# Mutating a minibinder against a bacterial GTP pyrophosphokinase

Target, bacterial GTP pyrophosphokinase: MLTREEEVLVQQLCFQKLHMQYRGALREIETKLKVINDELTLTTSHANPIEYIKTRLKSPESIIQKMHHRDIPISLTNMQEEITDIAGARVVCSFNEDIYLIARTIAKQEDIRVITVKDYMKEPKENGYRSYHMIVELPIFLSEGKIMRPVEIQLRTIAMEFWASLEHKLKYKQEIKNSAYIISELKKCADAISNLDQDMQEIRNLIESEGK

Starting minibinder: GPKYSSIKKKDLIPLLKEIFKVADSSSSSSSSKVLANLFPPDEDDEDKSSKLVILIENLSDNLKKFIDKKGLEVVFEGDDNDILLVIKVKEDD

Folding the sequences together gives this model.
Amino acid sequence: MLTREEEVLVQQLCFQKLHMQYRGALREIETKLKVINDELTLTTSHANPIEYIKTRLKSPESIIQKMHHRDIPISLTNMQEEITDIAGARVVCSFNEDIYLIARTIAKQEDIRVITVKDYMKEPKENGYRSYHMIVELPIFLSEGKIMRPVEIQLRTIAMEFWASLEHKLKYKQEIKNSAYIISELKKCADAISNLDQDMQEIRNLIESEGK
Amino acid sequence: GPKYSSIKKKDLIPLLKEIFKVADSSSSSSSSKVLANLFPPDEDDEDKSSKLVILIENLSDNLKKFIDKKGLEVVFEGDDNDILLVIKVKEDD
Repeated sequence: MLTREEEVLVQQLCFQKLHMQYRGALREIETKLKVINDELTLTTSHANPIEYIKTRLKSPESIIQKMHHRDIPISLTNMQEEITDIAGARVVCSFNEDIYLIARTIAKQEDIRVITVKDYMKEPKENGYRSYHMIVELPIFLSEGKIMRPVEIQLRTIAMEFWASLEHKLKYKQEIKNSAYIISELKKCADAISNLDQDMQEIRNLIESEGK
Repeated sequence: GPKYSSIKKKDLIPLLKEIFKVADSSSSSSSSKVLANLFPPDEDDEDKSSKLVILIENLSDNLKKFIDKKGLEVVFEGDDNDILLVIKVKEDD
């Protein structure tokens, strides 16, 4: 019979295994995205639709806080079954249409199962946040067999990433005070950025129509 | 981001024992429920420390005093006197 503190140490090995599996899923999805980007750069007029990819694992405290907020009992099983954004990939694209092109191409992969799509480009959040979110599940082929792990993919333009990154930094430091005014001003910036992204898309469309 | 407390690996078991002991100290209303989990280092962090994440539900006055005395940083406070601690566990020197 283990003491409570000994159980914490034994369970650490299970969390190491879980961490490895989600890291593996991130490596697989990043490789898929890079291969897709190489193909599309070669076969379309869209030079380099993906600017960069950044992957991360959700912090342990964020996982626990999310489960607690949802009244999900804290367990390894519930983490695996209930939390779909433990593994996150952020894909920064050149243009609005590149986001949809990458999203469609991922969704068509035979080993990818699309669980959820949220198109915040068409329906922005109230604060002006724009992005394309998809939760996918993919196989990880390990020495003892196949497992399926979810990955949340967030696709953004450079400008959407600029806004989201700075908004995060500002709200973290601006805890509560003047939040309604600041939220309104941030939304104005998001709307302006959206217009610029649309203008840039139209310029590319014009150039491509003249080039072929 | 949030400031995390840190301990040396050798102090992990003693700290857990103290937290569980103080949490199990009875009061007339209820005892605190403590769930502790040790997470591996994240390769994306420059700090290669493991994290001890402790969820405390129904925080008692005695446990609150213990946390304050030890200088442990509370990362989150919930509505029902629930708190979340994150403690980095560093290798011994």

All structures and effects on binding were predicted by computer, not measured.

## Step 1: L16→I and L55→N

What the L16→I and L55→N variant did to predicted binding, relative to the reference (the best design so far, initially the starting one), was reduce it greatly. Binder L16, in helix 1, had packed against target E5 and V8, and binder L55, in strand 3, against target H68. The variant could not be placed reliably on the target, so contacts could not show which mutation mattered. Both were discarded.

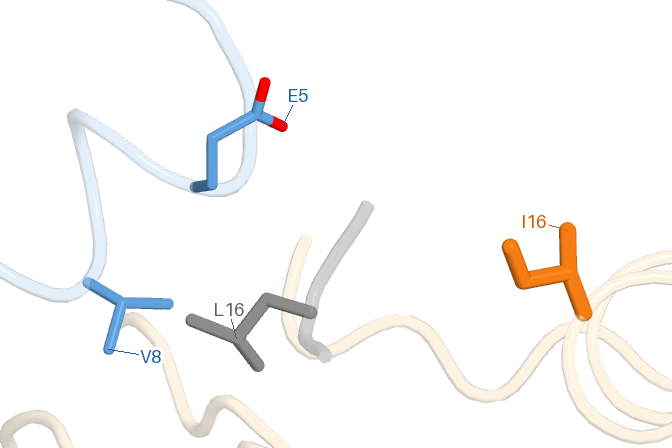
L16→I laid onto the earlier design's pose near target E5 and V8, with the old side chain gray, the new one orange and target residues blue. In every panel, a dashed line is a polar contact in that particular model; the discussion ignores those that don't recur across predictions.

## Step 2: F20→R

When it came to F20→R, modelled binding got much worse. The helix 1 phenylalanine had rested against target R4 and E5, while the arginine variant had no dependable pose. Arginine might have paired with E5, but it probably sacrificed the ring's packing and brought positive charge close to R4. F20 stayed.

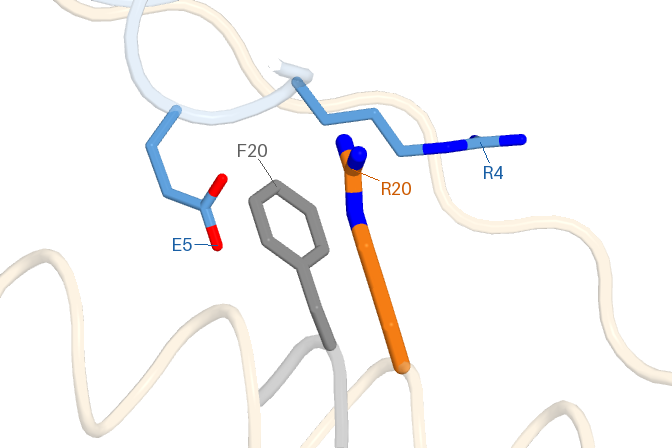
F20→R beside target R4 and E5.

## Step 3: V86→L

V86→L gave a far worse binder in the prediction. Binder V86, in strand 5, had touched target E61, and with leucine no convincing complex emerged. Valine's compact, β-branched side chain suits strands, so the longer leucine may have disturbed the sheet or crowded the target. The reference was unchanged.

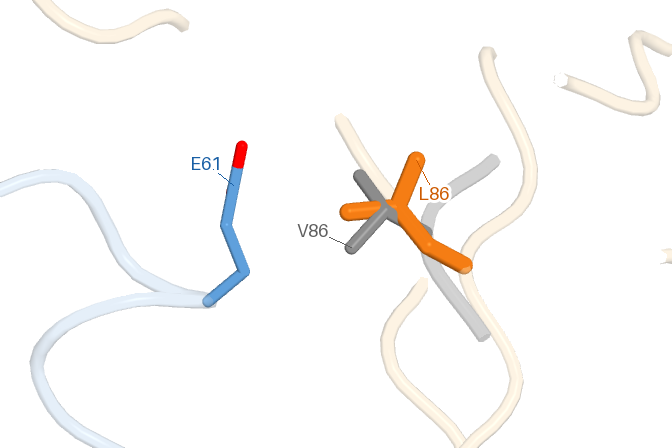
V86→L next to target E61.

## Step 4: N37→F

What N37→F did to predicted binding was improve it. In strand 2, the asparagine had packed only against target F15. Phenylalanine kept that contact and reached target I64 and I74, while binder L35 lost its hold on I74. A large nonpolar ring plausibly filled the space between these hydrophobic side chains better than a small amide. This variant became the reference.

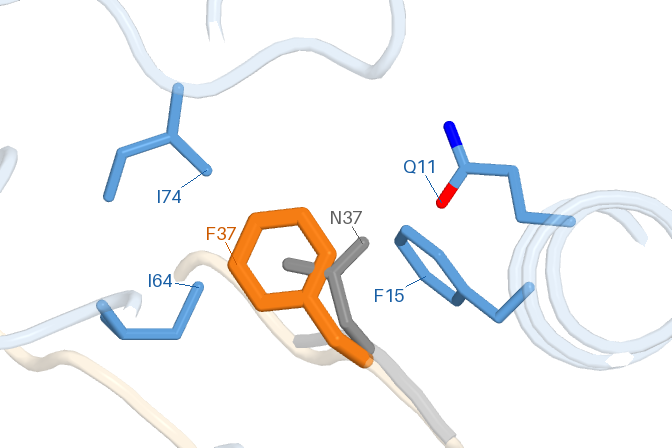
N37→F among target Q11, F15, I64 and I74.

## Step 5: F76→E

With F76→E, computed binding stayed about where it was. Binder F76, in strand 4, had lain against target Q65, and glutamate did so too, adding a hydrogen bond. Nearby, binder L84 traded target E61 for Q65, and binder D82 stopped packing on target H68. The position apparently did not need an aromatic ring, but the mutation was not kept.

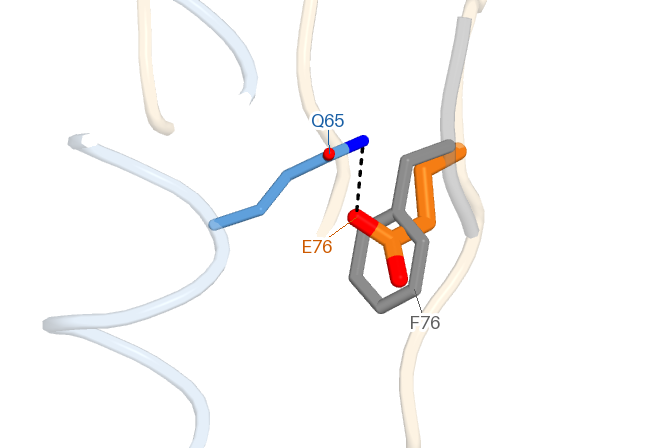
F76→E alongside target Q65.

## Step 6: A36→D

A36→D produced a much weaker predicted binder. The strand 2 alanine had only grazed target V8 and Q11, yet the aspartate variant found no reliable pose. A larger, charged group may have been hard to accommodate beside nonpolar V8 and the acidic residues of that target helix. A36 was retained.

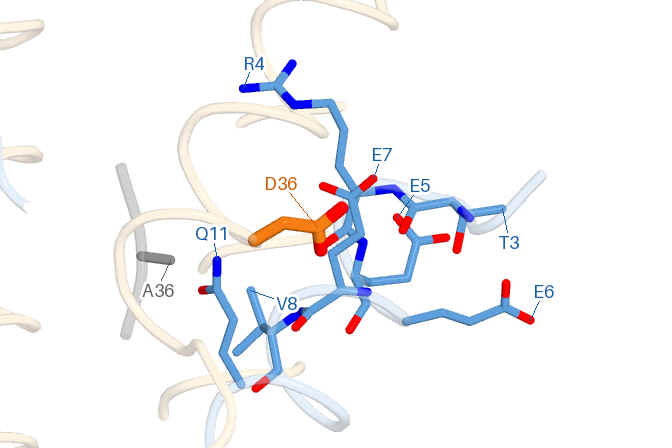
A36→D laid onto the earlier design's pose, near target T3 through V8 and Q11.

## Step 7: V53→M

The effect of V53→M on modelled binding was a steep reduction. In strand 3, valine had packed against target I64, and methionine also reached P60 and E61. However, binder L16, L55 and V86 lost their packing on target E5, H68 and E61, respectively. The longer side chain seemed to gain local contact at the expense of the overall fit, and it was dropped.

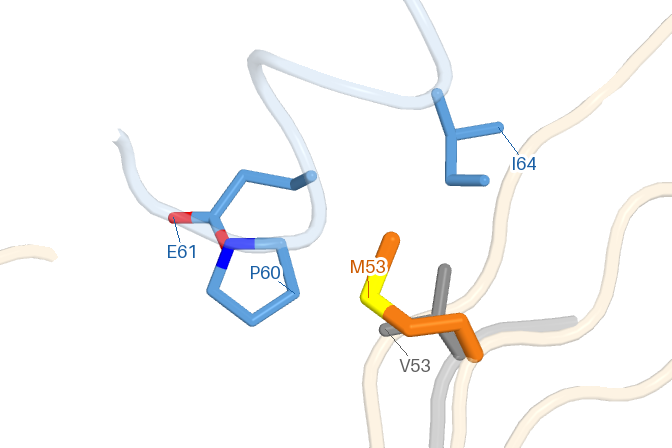
V53→M with target P60, E61 and I64.

## Step 8: L16→I and L55→Y

When it came to L16→I with L55→Y, predicted binding got worse. The binder shifted: position 16 moved from target E5 and V8 to L2 and V10, and position 55 from target H68 to I64 and I74. Binder I13 and K17 lost their contacts with the target's first helix. New contacts, including a hydrogen bond from binder D42 to target H19, evidently did not compensate. Neither mutation was kept, and since L16→I was never tested alone, its share of the loss was unclear.

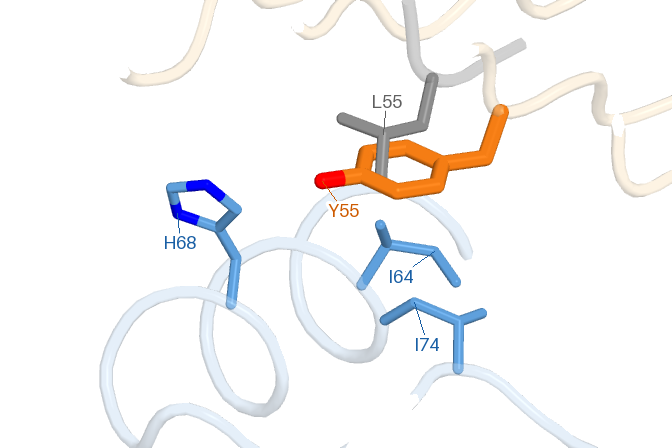
L55→Y near target I64, H68 and I74.

## Step 9: I13→M and V86→T

I13→M with V86→T made a worse binder, as modelled. In helix 1, methionine kept isoleucine's contacts with target E5 and L9 and added E6. Threonine, similar in shape to valine but more polar, only brushed target E61. That weakened packing may have mattered, although the pair could not be separated. Both were dropped, despite new contacts from binder L55 to target I64 and binder E57 to target H68.

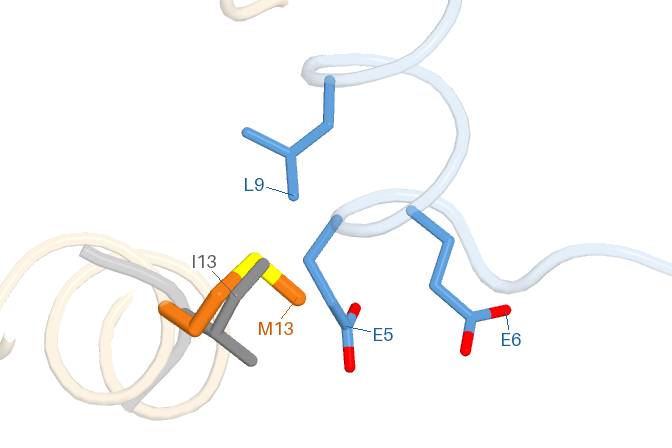
I13→M beside target E5, E6 and L9.

## Step 10: F37→V and F76→I

What F37→V and F76→I did to computed binding was cut it sharply. Valine reached only target F15, giving up I64 and I74, though binder L35 regained I74. Isoleucine at 76 still packed on target Q65. Because position 76 had tolerated glutamate, the smaller side chain at 37 was the likelier cause. The reference stood.

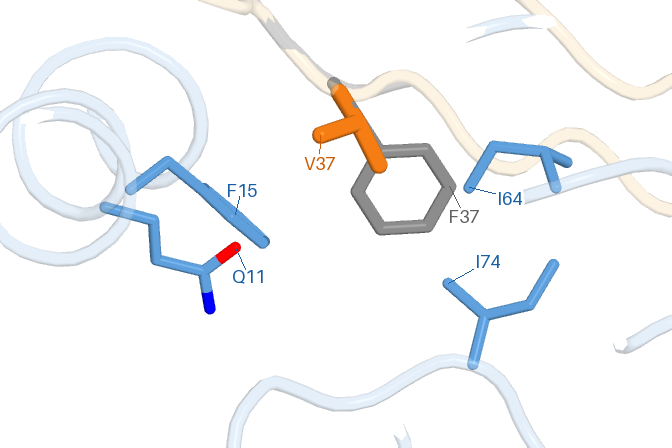
F37→V among target Q11, F15, I64 and I74.

## Step 11: E43→S and L84→F

With E43→S and L84→F, predicted binding declined. Binder E43, in a loop, had formed salt bridges with target R23 and R27, whereas the short, neutral serine scarcely reached H19 and R23. In strand 5, replacing L84 with phenylalanine kept target I64 and exchanged E61 for Q65 and H68. Lost charge pairing was a plausible cause, though the bulkier ring could have contributed. Neither mutation was carried forward.

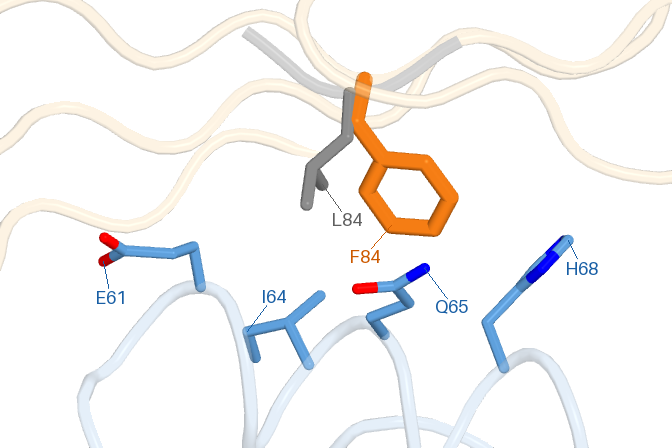
L84→F with target E61, I64, Q65 and H68.

## Step 12: P41→N and E43→Y

P41→N with E43→Y yielded a weaker predicted binder. Loop position 41 only skimmed target H19, before and after. Tyrosine at 43 lost the salt bridges to target R23 and R27 and made no lasting contact in their place. This again suggested that the arginines favored an acidic partner, although removing proline may also have loosened the loop. Both mutations were set aside.

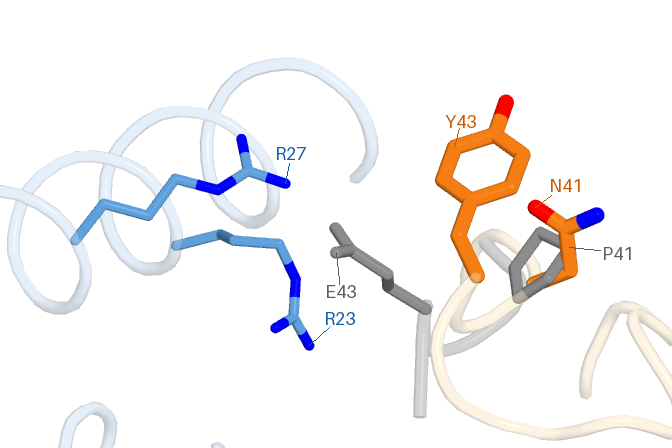
E43→Y and P41→N, shown with target R23 and R27.

## Step 13: F20→L and F37→I

What F20→L and F37→I did to modelled binding was lower it greatly. Leucine at 20 kept target R4 but lost E5. Isoleucine at 37 merely grazed target Q11, I74 and M79, in place of the ring's packing on F15, I64 and I74. Binder I13 and L16 also lost packing, and binder K51 lost its salt bridge to target E61. Being hydrophobic was apparently not enough at one or both positions, and both phenylalanines stayed.

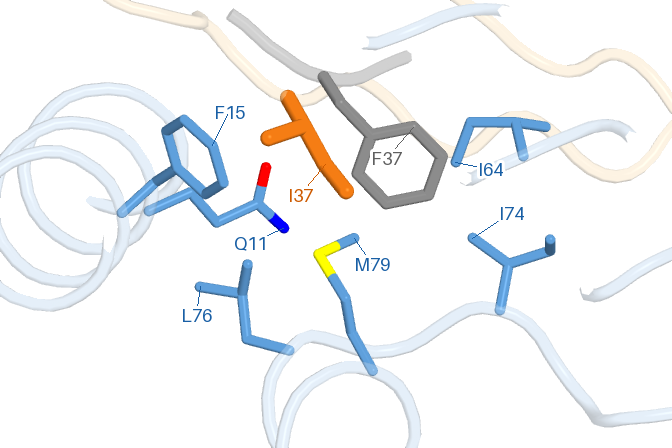
F37→I surrounded by target Q11, F15, I64, I74, L76 and M79.

## Step 14: S50→G

As for S50→G, predicted binding was essentially unchanged. The loop serine had been only in marginal contact with target Q12, and glycine made no steady contact, while binder V53 picked up target E61. The serine side chain seemed to contribute little, and the reference remained as it was.

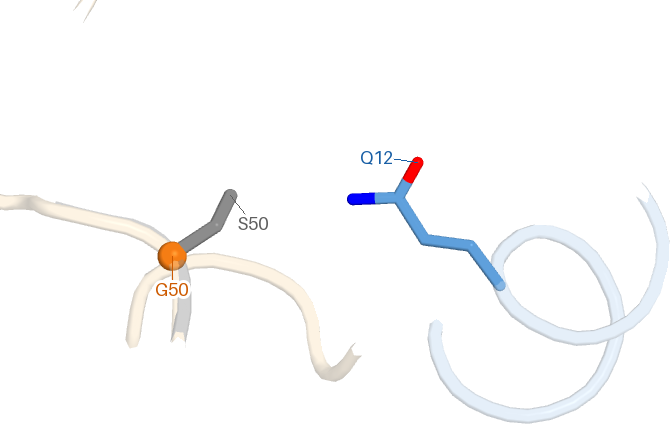
S50→G near target Q12.

## Step 15: S50→N and F76→N

S50→N with F76→N gave a better binder in the prediction. The mutated residues' own contacts did not explain this: N50 still just brushed target Q12, and N76 packed on target Q65 as phenylalanine had. Elsewhere, binder D42 gained packing on target L57, binder L55 reached target I64, and binder E57 hydrogen-bonded to target H68. A subtle resettling may have helped, but the last two contacts had also appeared in the weaker variant of step 9. Neither mutation could be credited alone, and both entered the new reference.

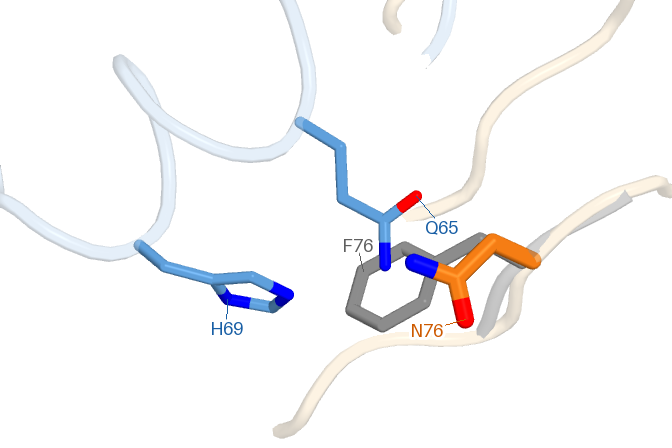
F76→N beside target Q65 and H69.

## Step 16: F39→H and D44→I

The effect of F39→H and D44→I on predicted binding was a large loss. Binder F39, in strand 2, had packed against target F15, P60 and I64, and binder D44, in the following loop, had formed a salt bridge with target R23. The variant had no trustworthy pose. A more polar ring in a hydrophobic patch, or a nonpolar group facing arginine, could each have been responsible. Both were discarded.

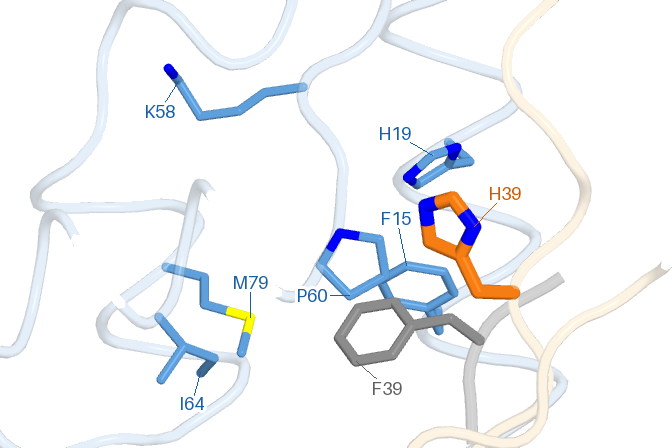
F39→H among target F15, H19, K58, P60, I64 and M79.

## The final design

The best design came from step 15 and carried N37→F, S50→N and F76→N. It was predicted to bind far better than the starting design, with a confidently modelled interface.

Final minibinder: GPKYSSIKKKDLIPLLKEIFKVADSSSSSSSSKVLAFLFPPDEDDEDKSNKLVILIENLSDNLKKFIDKKGLEVVNEGDDNDILLVIKVKEDD

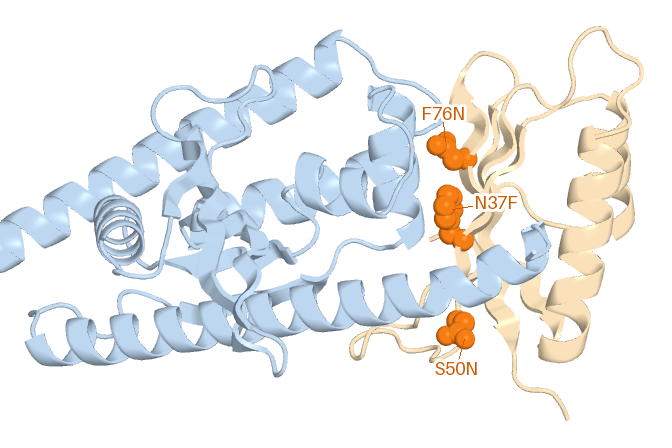
The whole final complex, with the target pale blue, the binder pale orange and side chains that differ from the start as orange spheres.

## What the target wanted from a binder

The predictions favored aromatic rings at binder positions 37 and 39, against the hydrophobic patch of target F15, P60, I64 and I74. The evidence was clearest for F37, which was introduced alone. Binder I13, L16 and F20 packed along the target's first helix, and every variant that altered them fared worse, though only F20 was changed in isolation.

Around that core, the predictions favored matched charges: binder D42, E43 and D44 facing target R23 and R27, binder D24 facing target R4, and binder K51 facing target E61. Of these, only E43 and D44 were mutated, always alongside another residue. Binder positions 50 and 76 were more permissive, and did best as a pair of asparagines.

The changes to avoid, by these predictions, were longer side chains in place of binder V53 or V86, a negative charge at A36, a positive one at F20, smaller side chains at F37 and, more tentatively, removal of the loop's acids. Extra contacts at a mutated residue were no sure gain when the rest of the interface loosened.